Reshaping an antibody interface with an acyl carrier protein

The target was an acyl carrier protein from Actinomycetes: MTSAAFDEAEFRTWLIDRIATVLKRDPSAIDADTPLVDYGVDSLYALAIVDDIENHLGVAVEATMMWDYPSVAALASALADQLTAH

The starting binder was an antibody Fv: VH: EVQLVESGPALVKPTQTLTLTCSFSGFSLSDDDVRISWIRQPPGKALEWLALIYSVGDKDYITYSSSLKTRLTISKDTSKSQVVLTMTNMDPVDTATYYCARLPEGYSEYFQVFELWGRGTLVTVSS VL: QPVLTQPPSASGTPGQRVTISCSGSSSIFRFFAASWYQQVPGTAPKLLIYGNTYRASGVPDRFSGSKSATSASLAISGLQSEDEADYYCAALDVDDRGRTVFGGGTKLTVL

The predicted pose of the binder on its target:
């Protein structure tokens, strides 16, 4: 079983768009390095985003991932590490 | 002012399906702001969380108790300001007061908390 | 194993301070805030404390909450007879995506 093809750039764009929709903001207002809590993402929103990531990627994602990797860039990097065989 | 009222049968026979409705009264709960959980309490025992339905952005999200998930279905009907819980294959151990509760709107400081509770409805499961 | 463990009972006399503990794993309390509920017998639970330390609207300031790495605590100072109730802690279970777990409850008796 080979590694899944994970496109980090596509994922970042998708995640920013999803977060912007959740927060009712323009995607350009979402900075990839800013902690999501600074935008007002609460625990319920964080759990929704984890569920969205799981459905988007088709793989299980731990609920605590949003707290360990609290920005778009951190999440994308962590998922790249977890989903690719190196 | 917002109030939650549980409704459903007081008595259910073993193996039957329980259907409970949580009705909202007051202004503004019919739209994308549904954030409703079901919790039960057997007589003299602890609170047990059952399910959560909530809307974030353009989507609805549902979570069930791991031990009961195969028996539970939660849905909303925003046109009626209602959330419905269905629980299949009822057993005498499911005898409990069933509560619906609302989670607050808010950012970052709120963890999944139940700020507003209905008065509860007792469901007895007996032959 | 219960995810959140509370003592089954606690007691105090009027004017005293009582503390109710809620023990859980470090992973739960590292990520998720505790909340506390008061339930007078025959009534629905009522939110007392959320976010570890914040009082819900209308809750007297003699109720306070705190949290450590493996536990949460509810403190009631200046104990009054009306504080006699069941008290429940709650938090999200880190291993059960979005599932709220309640402690077993503590029956507080005011002597």
């Amino acid at each position: 079983m080979t590694s899944a093809a994970f496109d980090e750039a596509e994922f970042r764009t998708w995640l920013i768009d999803r977060i912007a929709t959740v927060l009712k903001r323009d995607p350009s207002a979402i900075d990839a390095d800013t902690p999501l809590v600074d935008y007002g993402v609460d625990s319920l929103y964080a759990l929704a985003i984890v569920d969205d990531i799981e459905n988007h990627l088709g793989v299980a994602v731990e609920a605590t991932m949003m707290w360990d990797y609290p920005s778009v860039a951190a999440l994308a990097s962590a998922l790249a590490d977890q989903l690719t065989a190196h | 002012e917002v109030q939650l009222v549980e409704s459903g049968p007081a008595l259910v026979k073993p193996t039957q399906t329980l259907t409970l409705t949580c009705s909202f009264s007051g202004f503004s709960l019919s739209d994308d702001d549904v954030r409703i959980s079901w919790i039960r309490q057997p007589p003299g025992k602890a609170l047990e969380w059952l399910a959560l339905i909530y809307s974030v952005g353009d989507k609805d999200y549902i979570t069930y108790s791991s031990s009961l998930k195969t028996r539970l279905t939660i849905s909303k009907d925003t046109s009626k300001s209602q959330v419905v819980l269905t629980m299949t294959n009822m057993d005498p151990v499911d005898t409990a007061t069933y509560y619906c509760a609302r989670l607050p709107e808010g950012y970052s400081e709120y963890f999944q908390v139940f700020e507003l509770w209905g008065r509860g409805t007792l469901v007895t499961v007996s032959s | 194993q219960p995810v959140l463990t509370q003592p089954p009972s606690a007691s105090g006399t009027p004017g005293q301070r009582v503390t109710i503990s809620c023990s859980g794993s470090s992973s739960i309390f590292r990520f998720f805030a505790a909340s506390w509920y008061q339930q007078v017998p025959g009534t629905a639970p009522k939110l007392l404390i959320y976010g570890n330390t914040y009082r819900a609207s209308g809750v007297p300031d003699r109720f306070s909450g705190s949290k450590s790495a493996t536990s949460a605590s509810l403190a009631i100072s200046g104990l009054q007879s009306e504080d006699e109730a069941d008290y429940y802690c709650a938090a999200l279970d880190v291993d059960d995506r979005g599932r709220t777990v309640f402690g077993g409850g503590t029956k507080l008796t005011v002597l």

Binder residues carry H: or L: for the heavy or light chain, numbered sequentially along each; target residues have no prefix. Every structure, gain, loss and tie described here was a computational estimate, not a measurement.

The site was largely helical. The heavy chain covered Leu44, Tyr45 and Ala48 and formed salt bridges with Arg18, Asp42 and Asp52. The light chain rested on Thr64 and Trp67, with arginines reaching Asp51, Glu54 and Asp68. Each mutant was compared with its parent, the best design up to that point.

1. Under H:F111P + L:F31Y, the interface was predicted to become neither stronger nor weaker. H:Pro111 settled against Ser43 and Leu44, where phenylalanine had only grazed Ser43. L:Tyr31 kept the ring's contacts with Thr64, Trp67 and Asp68 and added a hydrogen bond to Asp68. Meanwhile H:Tyr107 left Gly40, perhaps offsetting these gains. The parent stayed.

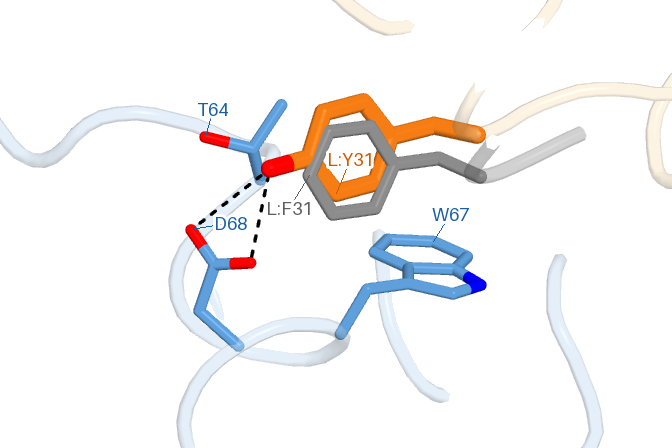
L:F31Y beside Thr64, Trp67 and Asp68, with the old side chain gray, the new one orange and target residues blue. The close-ups each come from a single predicted structure, whose polar contacts are dashed; the text goes by what most predictions agree on, which may be fewer bonds.

2. H:E109F + L:F32I: predicted binding improved over the parent. H:Glu109 had made no lasting contact, whereas phenylalanine lay against Val37, Val41, Ala46, Trp67 and Pro70, a greasy patch suited to a ring, and its backbone hydrogen-bonded to Trp67. L:Ile32 still touched Trp67, now joined by L:Val94, and H:Ser108 gained a backbone hydrogen bond with Ser43. The new heavy-chain contacts were a plausible cause, though neither replacement was tested alone. This mutant became the parent.

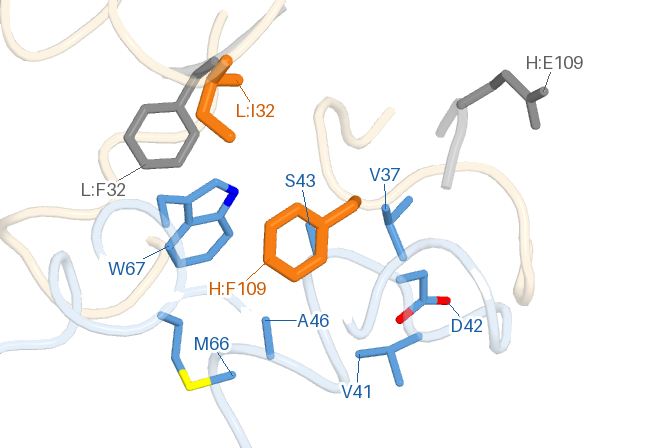
H:E109F + L:F32I with Val37, Val41, Ser43, Ala46 and Trp67, the old binder overlaid on the new pose.

3. Predicted affinity following H:Y54F + L:L92N turned out far lower. Without its hydroxyl, H:Phe54 still touched Leu44 but lost the hydrogen bond to its backbone. L:Asn92 gave up leucine's faint contact with Ser43 and Leu47. The disturbance apparently spread: H:Phe109 lost Val37 and its bond to Trp67, and L:Ile32 also left Trp67.

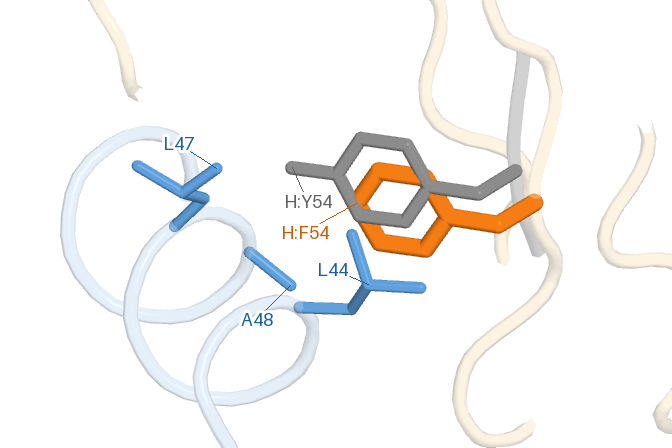
H:Y54F beside Leu44, Leu47 and Ala48.

4. Under H:Y54N + L:R97L, the modelled interface became much weaker. H:Asn54 preserved both the contact and the hydrogen bond with Leu44. L:Leu97 found Leu47 and Ala63 but gave up arginine's salt bridge with Glu54 and hydrogen bond to the Val61 backbone. H:Phe109 again lost its bond to Trp67. The new nonpolar contacts seemed poor compensation for the polar ones.

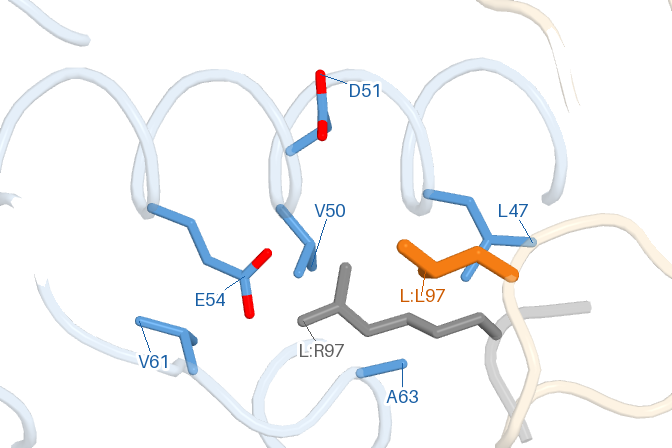
L:R97L among Leu47, Asp51, Glu54, Val61 and Ala63.

5. H:L52V + H:F109Q: computed binding held steady, and the parent was retained. H:Val52 gave up only a marginal contact with Leu44. H:Gln109 surrendered most of the greasy patch but kept Trp67 and the backbone bond to it, touched Asp42, and hydrogen-bonded to the backbones of Val41 and Met66. Polar bonds could apparently stand in for the ring's burial.

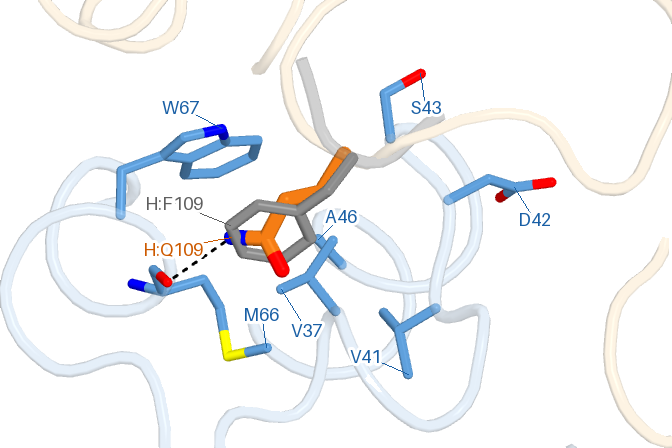
H:F109Q among Val37, Val41, Asp42, Ala46, Met66 and Trp67.

6. Affinity following H:L52D + L:R30Y was predicted to be far lower. L:Tyr30 merely brushed Asp68, where arginine had made a salt bridge. H:Asp52 made no lasting contact and put a charge where leucine had grazed the nonpolar Leu44. H:Arg35 also stopped resting on Leu44. Either replacement could have been costly, despite new contacts from H:Tyr54 to Asp42 and Tyr45.

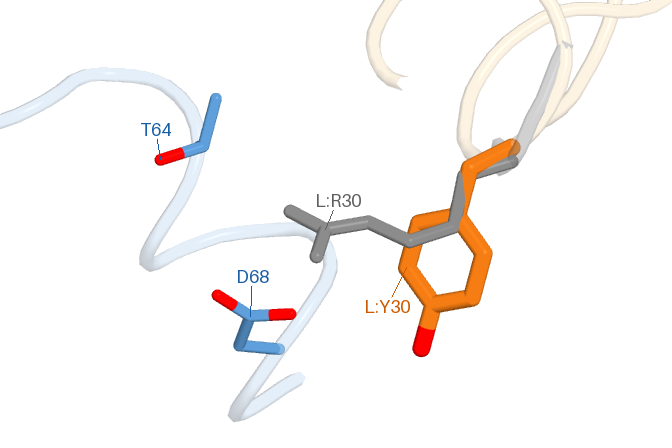
L:R30Y beside Thr64 and Asp68.

7. Under H:Y54F + H:V56I, the interface was predicted to weaken. H:Phe54 again lacked the hydrogen bond to Leu44. H:Ile56 kept valine's contacts with Val22 and Tyr45 but lost Ala48, suggesting that a larger side chain fitted this spot less well.

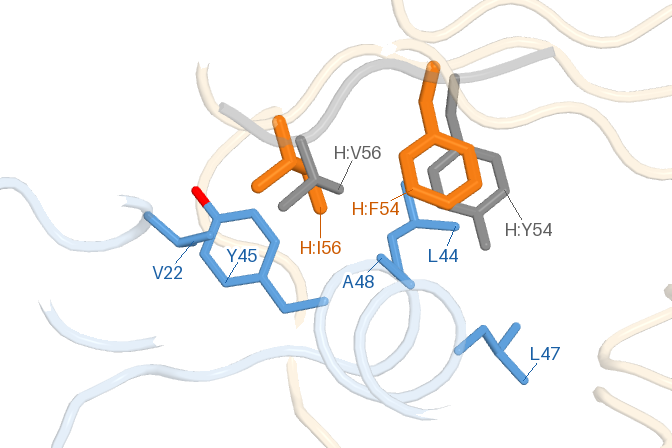
H:Y54F + H:V56I with Val22, Leu44, Tyr45 and Ala48.

8. H:V56N + L:R97V: predicted binding deteriorated sharply versus the parent. No reliable pose emerged, so the new contacts were unknown. Chemically, the mutant put a polar amide where valine had met Val22, Tyr45 and Ala48, and removed the charge that had paired with Glu54.

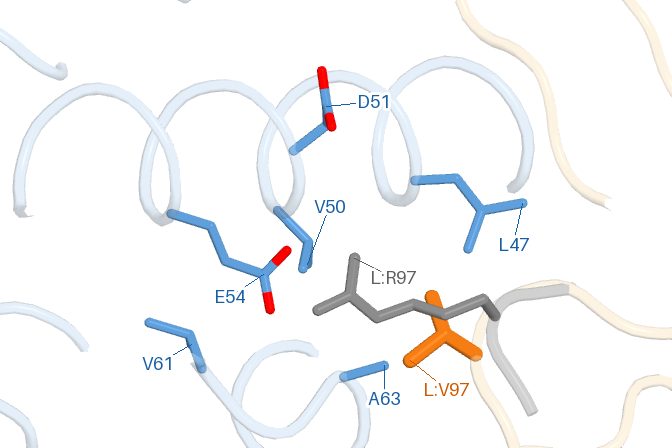
L:R97V with Leu47, Asp51, Glu54 and Val61.

9. Computed affinity following H:Y54P + L:L92N came out far lower. Here too the binder could not be placed with confidence. Proline removed the ring and hydroxyl that had met Leu44 and may have distorted the loop, but L:L92N had also appeared in mutant 3, so the blame could not be assigned.

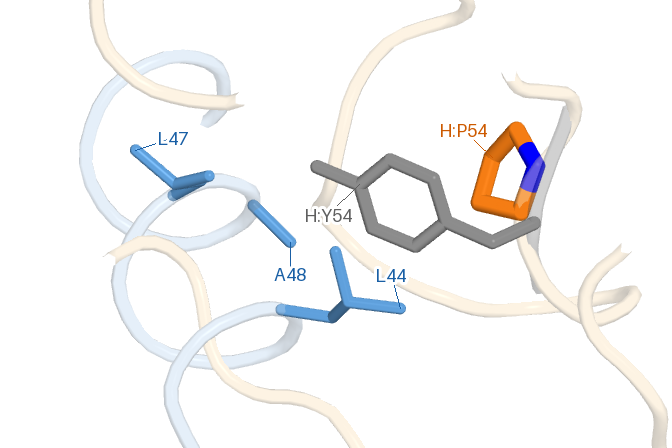
H:Y54P near Leu44, Leu47 and Ala48, with the mutant overlaid on the parent's pose.

10. Under L:D95P + L:R97I, the modelled interface became weaker. L:Pro95 sat against Thr64, which aspartate had only skimmed, but L:Ile97 held no lasting contact in place of arginine's bonds to Glu54 and Val61. Along with the leucine and valine mutants, this suggested that the acidic edge of the site preferred a long, positive side chain.

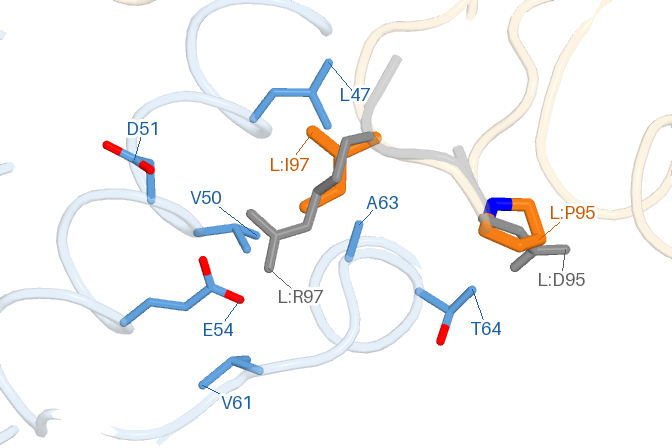
L:D95P + L:R97I with Asp51, Glu54, Val61 and Thr64.

11. H:Y54F + H:Y61L: binding was expected to deteriorate versus the parent. H:Tyr61 had hydrogen-bonded to Arg18 and Asp52 while lying across Ala48, Asp51 and Asp52; leucine reached only Leu47. H:Phe54 lost its hydrogen bond but spread onto Tyr45 and Ala48, while H:Val56 left Ala48. A purely nonpolar residue at H:61 probably served its charged neighbours poorly.

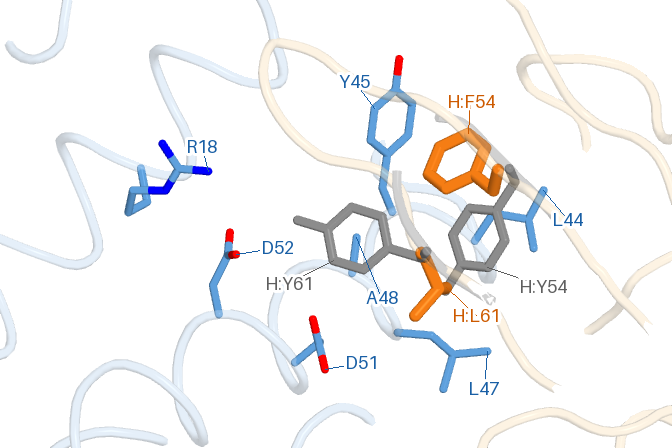
H:Y54F + H:Y61L with Arg18, Leu44, Tyr45, Leu47, Ala48, Asp51 and Asp52.

12. Predicted affinity following H:D32N + L:D95S turned out higher. The contacts did not explain it: neither residue at H:32 engaged the target, and L:Ser95 skimmed Thr64 just as aspartate had. Both replacements removed a negative charge, which may have eased repulsion from this acidic protein. This mutant became the parent.

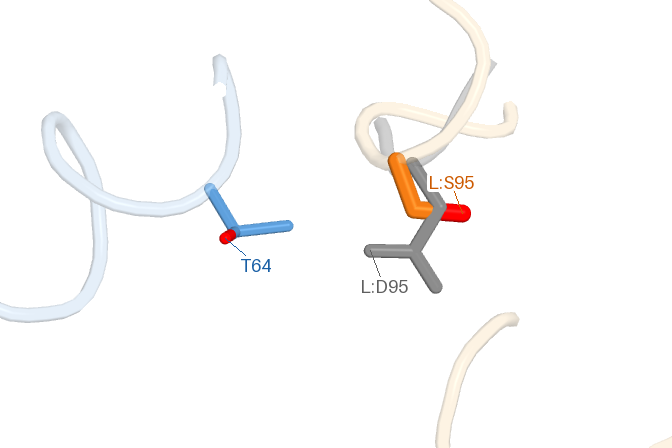
L:D95S beside Thr64.

13. Under H:V56L + H:D58P, the interface was predicted to become weaker. H:Leu56 kept Val22 and Tyr45 but, like isoleucine, lost Ala48, along with the parent's backbone hydrogen bond to Arg18. H:Pro58 gave up aspartate's salt bridge with Arg18. H:Lys59 no longer sat near that like charge, but the relief was apparently insufficient.

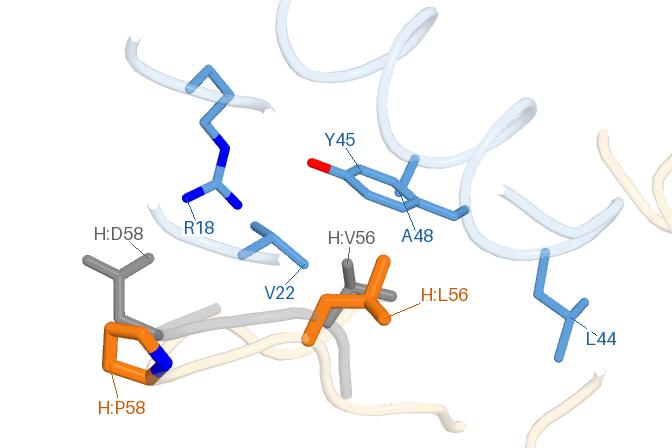
H:V56L + H:D58P with Arg18, Val22, Tyr45 and Ala48.

14. H:N32D + L:F31Y: modelled binding held steady, so the parent stayed. The restored H:Asp32 remained out of contact, and L:Tyr31 again added a hydrogen bond to Asp68 without evident benefit. This hinted that L:D95S mattered more than H:D32N in mutant 12, although opposing effects here could have cancelled.

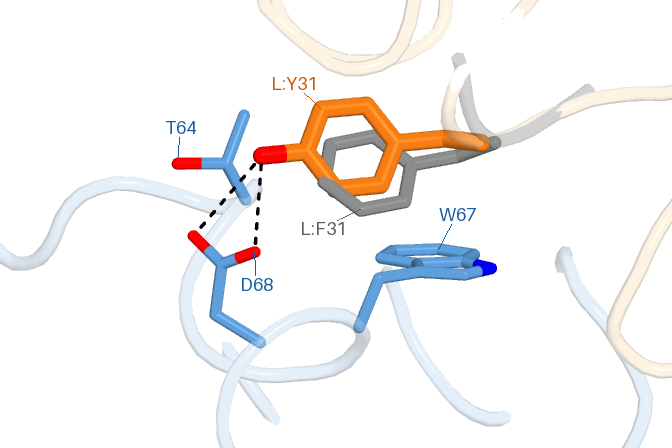
L:F31Y beside Thr64, Trp67 and Asp68.

15. Affinity following H:Y54F + H:Y61I was computed to be far lower. H:Ile61 kept Ala48 and Asp51 but lost tyrosine's hydrogen bonds to Arg18 and Asp52. H:Phe54 stayed on Leu44 and gained Ala48. In this parent H:Tyr54 made no hydrogen bond to Leu44, so the losses at H:61 seemed the likelier cause.

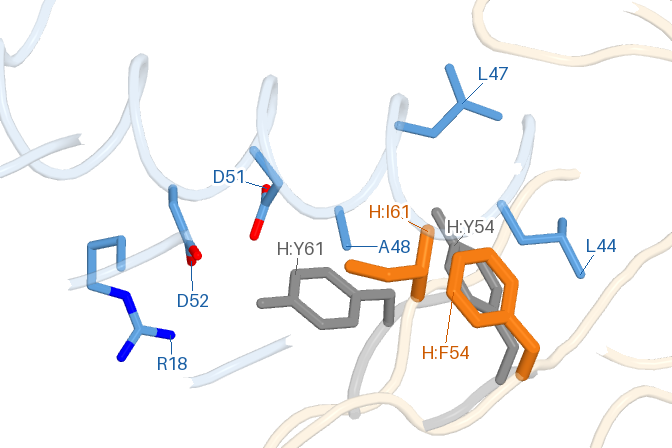
H:Y54F + H:Y61I with Arg18, Leu44, Ala48, Asp51 and Asp52.

The best design overall was mutant 12, carrying H:D32N + H:E109F + L:F32I + L:D95S. It had a confidently modelled interface and was predicted to bind far better than the start.

Its sequence was: VH: EVQLVESGPALVKPTQTLTLTCSFSGFSLSDNDVRISWIRQPPGKALEWLALIYSVGDKDYITYSSSLKTRLTISKDTSKSQVVLTMTNMDPVDTATYYCARLPEGYSFYFQVFELWGRGTLVTVSS VL: QPVLTQPPSASGTPGQRVTISCSGSSSIFRFIAASWYQQVPGTAPKLLIYGNTYRASGVPDRFSGSKSATSASLAISGLQSEDEADYYCAALDVSDRGRTVFGGGTKLTVL

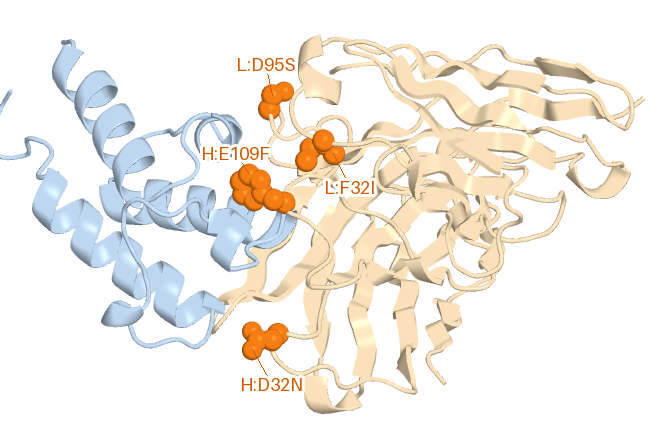
The final complex, with the target pale blue, the binder pale orange and side chains differing from the start as orange spheres.

So what did this target want? With the caution that replacements always came in pairs, the predictions favored a heavy-chain loop reaching Trp67 and bonding to Ser43, with H:109 supplying either a ring for the greasy patch or an amide for the nearby backbone. They favored nonpolar cover of Trp67 from L:31 and L:32, a compact valine at H:56, and tyrosines at H:54, over Leu44, and H:61, between Arg18 and Asp52.

Around the rim, the favored designs matched charges: H:Arg35 with Asp42, H:Asp58 with Arg18, L:Arg30 with Asp68, and L:Arg97 with Asp51 and Glu54, beside a neutral serine at L:95. The predictions argued against trading salt bridges for nonpolar side chains, replacing either tyrosine, enlarging H:56, or putting aspartate at H:52 or asparagine at L:92.